User: The target is translation initiation factor IF-1.

Target sequence: MKDNVIVVEGEVIENLPNTLFKVKLFNSEKVILCYLSGKMRKNYIKILPGDKIRAEITPYDLNRGRIVYRI

Starting nanobody: QVQLVETGGGLVQPGGSLRLSCTASGFTFPNSWDNWVRQAPGKGLEWLSGIFSDTGTIYYADSVKGRFTISRDNAKNTLYLQMNSLQPDDTAVYFCAKLDIVRRGGTIVVLSMIWGQGTQVTVSS

The predicted pose of the binder on its target:
Amino acid sequence: MKDNVIVVEGEVIENLPNTLFKVKLFNSEKVILCYLSGKMRKNYIKILPGDKIRAEITPYDLNRGRIVYRI
Amino acid sequence: QVQLVETGGGLVQPGGSLRLSCTASGFTFPNSWDNWVRQAPGKGLEWLSGIFSDTGTIYYADSVKGRFTISRDNAKNTLYLQMNSLQPDDTAVYFCAKLDIVRRGGTIVVLSMIWGQGTQVTVSS
Repeated sequence: MKDNVIVVEGEVIENLPNTLFKVKLFNSEKVILCYLSGKMRKNYIKILPGDKIRAEITPYDLNRGRIVYRI
Repeated sequence: QVQLVETGGGLVQPGGSLRLSCTASGFTFPNSWDNWVRQAPGKGLEWLSGIFSDTGTIYYADSVKGRFTISRDNAKNTLYLQMNSLQPDDTAVYFCAKLDIVRRGGTIVVLSMIWGQGTQVTVSS
């Protein structure tokens, strides 16, 4: 569908059950729900509050992101 | 700073039409990905359509393709959703969402995400 990858960047403000994370976007008061990409899970990447991350979003769910990179 | 206000909701009979408007006030970035999203009672958010302000590229969810038309009036800073052939299942609160963006190579980076308060659409006999 998309001709481009769409990403958000923000700071993890809270870890939630089932490896979910609340992420506040850097230049916004918007908080979205994020989860780790499969690659990051396979590599046992731990995300903690205060970490800065990049997540991919889709048009299908603007309030949910897939974390692909820890900044 | 930026506020989005949806208008145009209301009660309509099955098969009817409505046009929703979403007007941005305050300062806006030059490029955005403008979207309509709805939430039916007791359900999650459902994305419906989006338009990129810089390219004019438009996308629709399969559930509304052919019935809904997104458009934008840049001079009025207003996003529209024309909804035709409405059915009871279209009953929901409709929100607009403006995502200010910058393009970096093949990547679209969202700088901010702003949502309106929503407007109720009820399709019933």

Every structure and outcome here is computed, not measured.

How does L111A in the binder's CDR3 fare, numbering sequentially along each chain?

Reply: It comes out level in the prediction, so the start remains the working design. Leucine only grazes target N27, and alanine grazes F26 and N27, suggesting there is little to lose. Binder S112 gains contact with N27.

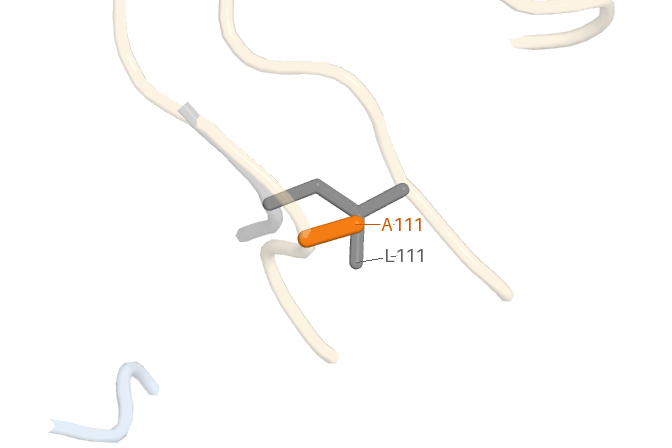
L111A, with the old side chain gray and the new one orange; target residues, blue in close-ups, are too distant to appear here. Throughout, dashed lines are the polar contacts of just the one model drawn; the text follows the consensus of the predictions, so the two can differ.

User: What about W33Y/M113F, in CDR1 and CDR3?

Reply: The prediction is about even, and neither swap is kept. Binder Y33 retains tryptophan's contacts with target I6 and P59, loses L62 and hydrogen-bonds to the P59 backbone. Binder F113 retains methionine's contacts with target L25 and K30, adding L62 and a backbone hydrogen bond to S28. The binder also shifts position.

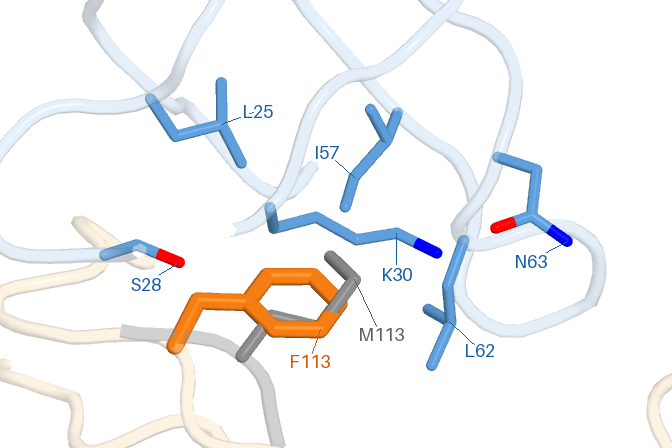
M113F beside target L25, S28, K30 and L62.

User: And R103Q/I108V, both in CDR3?

Reply: This candidate comes out far behind. Originally, binder R103 brushes target N4, while I108 lies against N4 and I6 and forms backbone hydrogen bonds with V5 and V7. The variant cannot be placed reliably, and neither swap can be blamed alone.

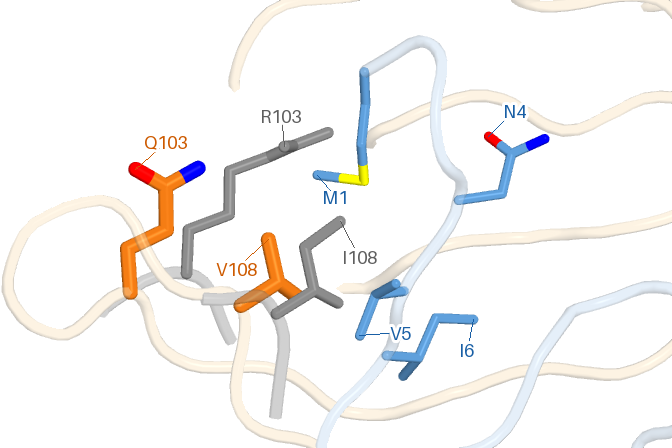
R103Q/I108V with target M1, N4, V5 and I6.

User: What does I108F do?

Reply: It brings a large predicted loss, with no dependable model of the complex. The bulky ring may not fit where isoleucine meets target N4 and I6.

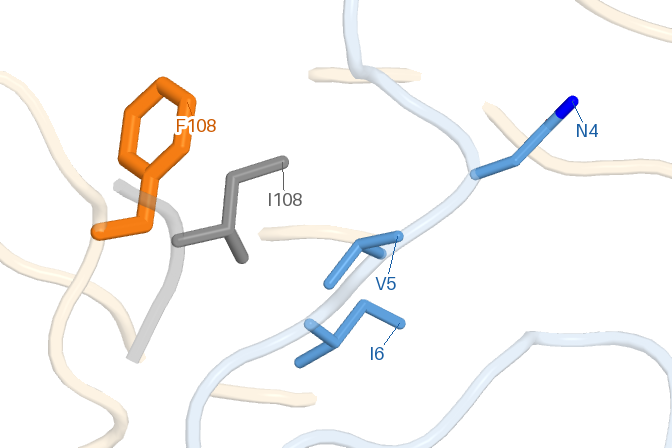
I108F near target N4, V5 and I6.

User: How about I108P?

Reply: It comes out behind the working design. Proline keeps target I6 and the backbone bond to V7, but loses N4 and the bond to V5, consistent with its lack of an amide hydrogen. The binder shifts, gaining backbone bonds to target K2 and N27 while losing some packing on L62 and V7.

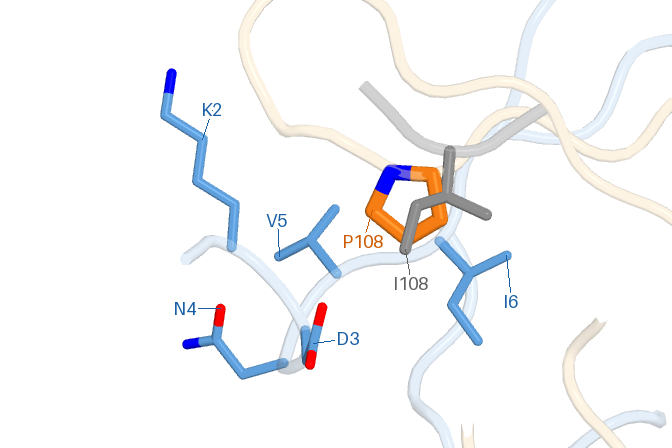
I108P alongside target K2 through I6.

User: And Y59F, in CDR2?

Reply: The prediction hardly moves, so tyrosine stays. Either ring rests against target M1, suggesting the hydroxyl contributes little in this design.

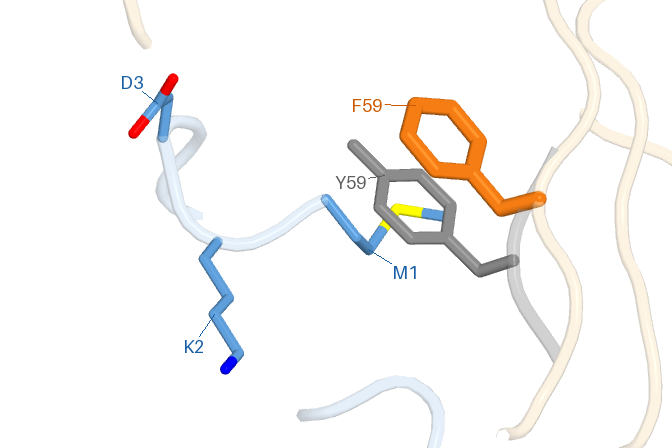
Y59F with target M1, K2 and D3.

User: What happens with W33Y alone?

Reply: It comes out ahead and enters the working design. Tyrosine gives up target L62 but keeps I6 and P59, and its new hydrogen bond to the P59 backbone plausibly explains the gain. Elsewhere, binder L111 gains a backbone bond to target N27, and binder V109 loses target V7. By inference, M113F cancels this benefit in the earlier pair.

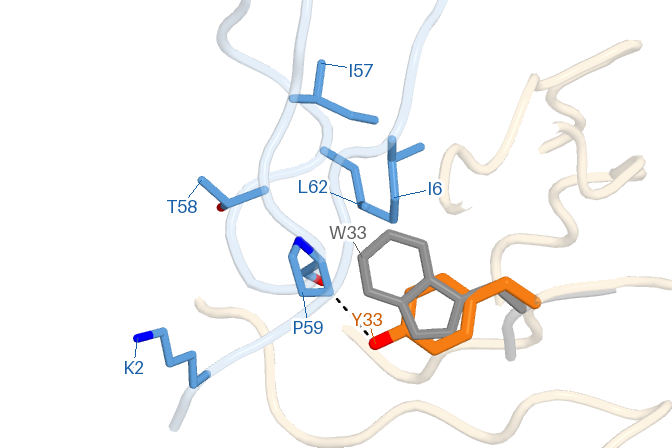
W33Y among target I6, P59 and L62.

User: How does L99E/S112M in CDR3 compare?

Reply: It falls far behind, with no trustworthy placement. In the working design, binder L99 meets target L62, and binder S112 meets target N27. A charge against leucine could be costly, but the pair does not isolate that effect.

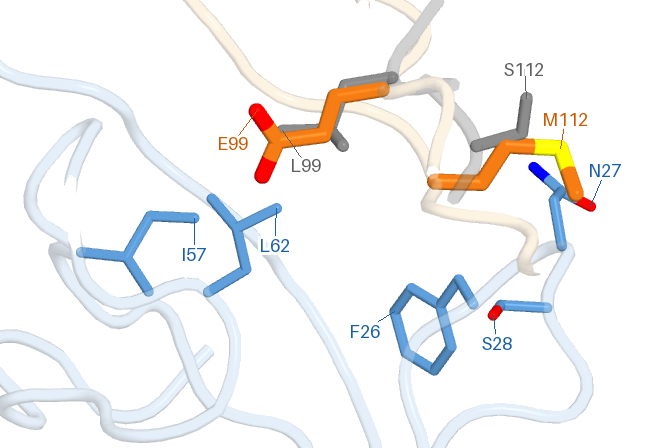
L99E/S112M overlaid on the earlier design's pose, near target N27 and L62.

User: What about Y33F?

Reply: The predicted loss is large. Phenylalanine still touches target I6 and P59 and adds M1, but cannot hydrogen-bond to the P59 backbone. This suggests that a ring of this size needs its hydroxyl here.

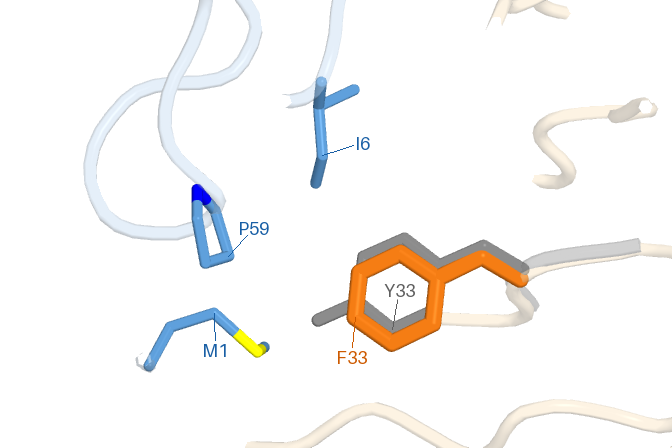
Y33F beside target M1, I6 and P59.

User: And F29A/S112R, in CDR1 and CDR3?

Reply: That gives a predicted gain, and both swaps join the working design. Binder position 29 has no consistent target contact before or after, and arginine sits against target N27 as serine does. The contacts neither explain the gain nor show which swap supplies it.

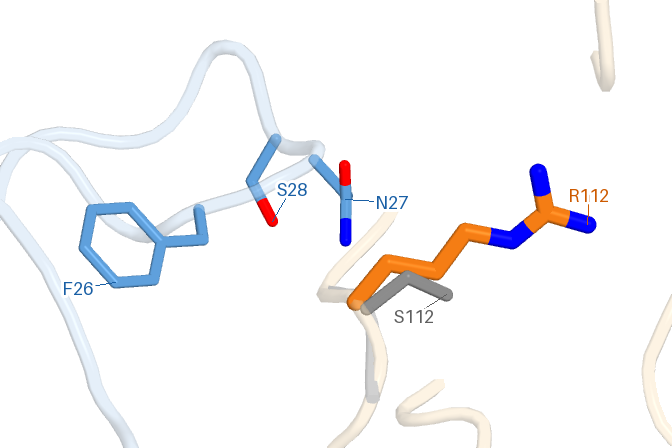
S112R with target F26, N27 and S28.

User: What does L99M do?

Reply: It comes out far behind. Methionine still meets target L62, which binder W47 now touches too. Leucine's branched shape may fit better than a flexible chain, though the contacts do not account for so large a loss.

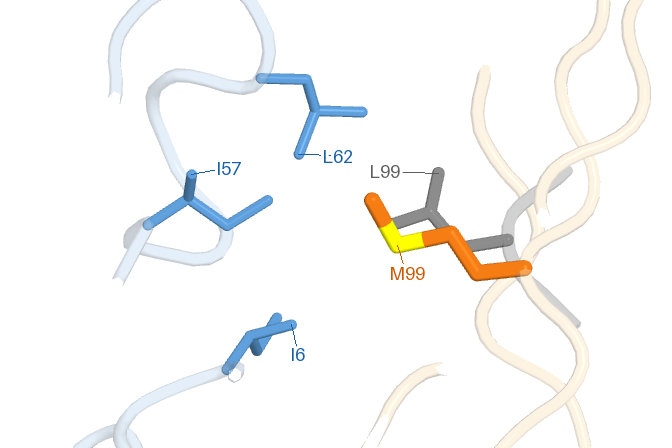
L99M near target I6, I57 and L62.

User: How about L111I/M113F?

Reply: This candidate comes out behind. Either residue at binder position 111 only skims target F26 and N27. Binder F113 keeps target K30 and the backbone bond to S28 but trades L25 for L62, while binder R112 loses target N27. M113F again looks suspect, though it is not isolated here.

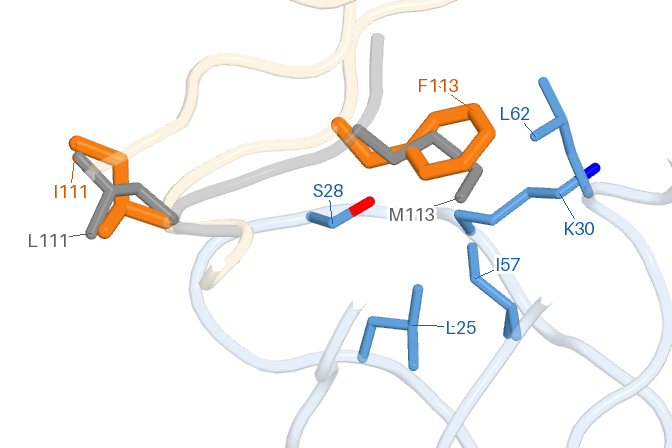
L111I/M113F with target L25, S28, K30 and L62.

User: And R112Y?

Reply: It is a predicted loss. Both side chains lie against target N27, so the contacts offer no explanation. Arginine's charge or flexibility may suit this polar loop better than a ring.

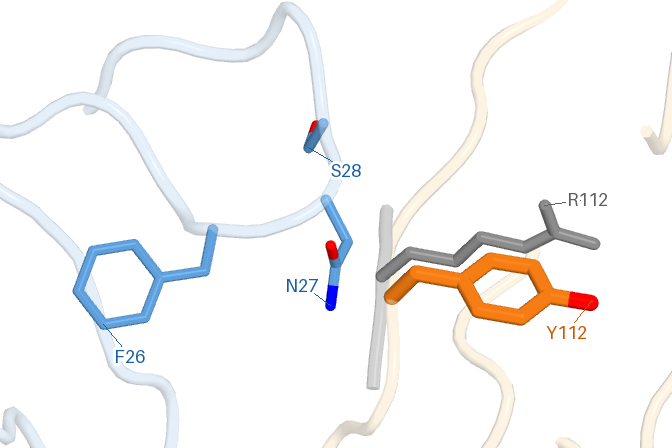
R112Y beside target F26, N27 and S28.

User: What happens with Y33I?

Reply: It comes out behind. Tyrosine's packing and hydrogen bond at target P59 disappear, and isoleucine only brushes M1 and I6, probably for lack of reach. Binder Y59 also loses target P59, and new contacts from binder L45, W47 and F52 apparently do not compensate.

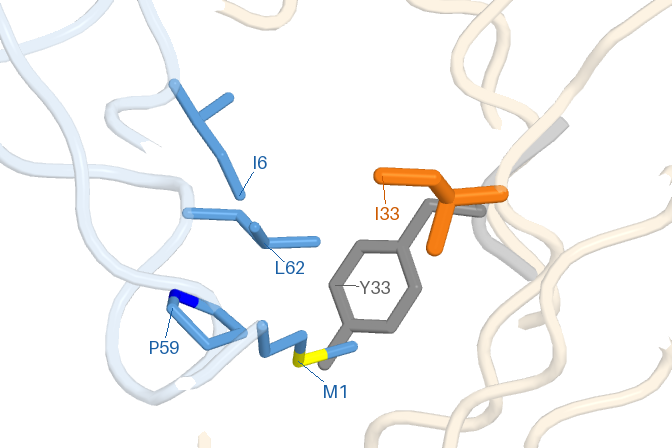
Y33I among target M1, I6, P59 and L62.

User: And Y33D?

Reply: The prediction puts it far behind, with no reliable bound arrangement. Aspartate is short and normally cannot donate a side-chain hydrogen bond, so it probably replaces neither of tyrosine's interactions with target P59.

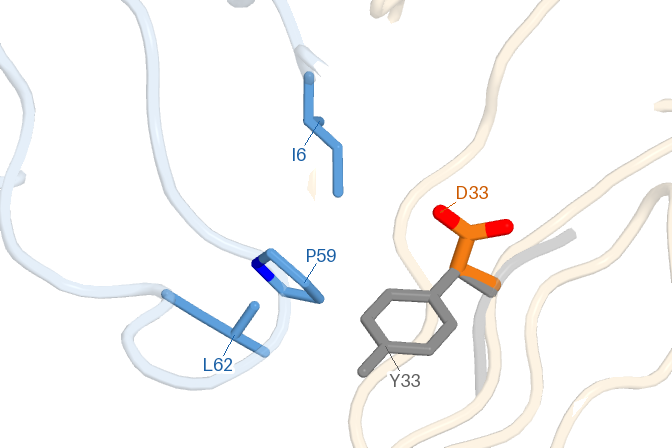
Y33D overlaid on the earlier design's pose, near target I6, P59 and L62.

User: How does I108P fare in the current working design?

Reply: It comes out ahead and is kept. Proline again retains target I6 and the V7 backbone bond while losing N4 and V5. This time, binder F52 gains target I6, and binder T55 touches target M1 and hydrogen-bonds to D3. These CDR2 contacts may outweigh packing lost at target V7, L25 and L62. The same swap loses before W33Y and F29A/S112R are present, so its value depends on the surrounding sequence.

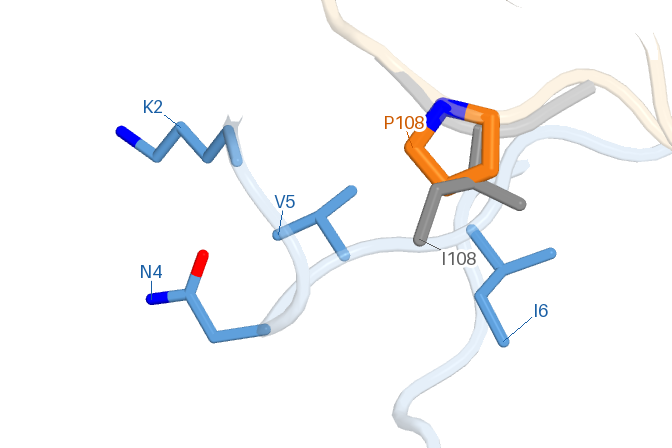
I108P with target K2, N4, V5 and I6.

User: What about F52T/R103E, in CDR2 and CDR3?

Reply: The pair brings a predicted loss. Binder F52 rests on target D3 and I6, whereas threonine only grazes M1. Binder R103 touches target M1 and forms a salt bridge with D3, whereas glutamate makes no lasting contact. Binder T55 also loses M1 and D3. Lost packing and charge repulsion are both plausible causes.

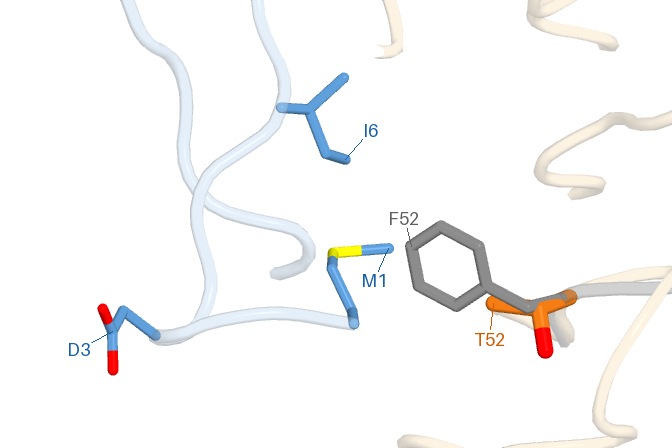
F52T near target M1, D3 and I6.

User: Which design is best overall, and what does this target want from a binder?

Reply: The best carries F29A/W33Y/I108P/S112R. It comes out far ahead of the start, with a confidently predicted interface.

Its sequence: QVQLVETGGGLVQPGGSLRLSCTASGFTAPNSYDNWVRQAPGKGLEWLSGIFSDTGTIYYADSVKGRFTISRDNAKNTLYLQMNSLQPDDTAVYFCAKLDIVRRGGTPVVLRMIWGQGTQVTVSS

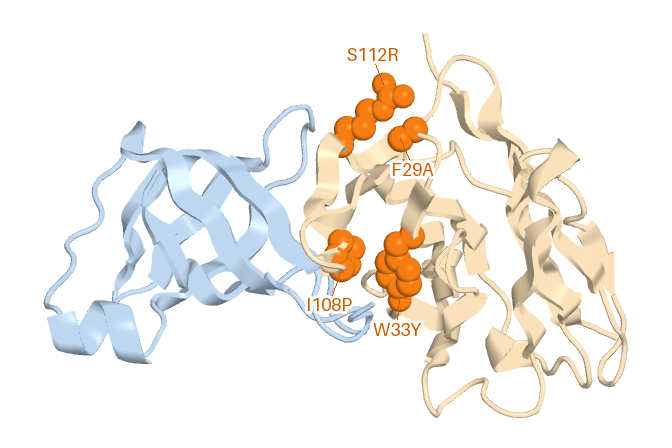
The final complex, with the target pale blue, the binder pale orange and side chains that differ from the start as orange spheres.

The predictions favor tyrosine at binder position 33, packing against target I6 and P59 and hydrogen-bonding to the P59 backbone, and leucine at binder position 99 against target L62. Binder positions 108 and 110 pair their backbones with V7 in the target's strand. Isoleucine suits 108 in the starting sequence, while proline does better once the other swaps are present.

Around target D3, the predictions favor keeping the binder's aromatic F52 and positive R103, although these are only changed together. Along the target's N27 to K30 loop, they favor the long, flexible binder residues R112, introduced with A29, and probably M113. Binder positions 59 and 111 tolerate phenylalanine and alanine, respectively, in the starting sequence.

They disfavor phenylalanine, isoleucine or aspartate at binder position 33, methionine and possibly a charge at 99, phenylalanine at 108 and tyrosine at 112.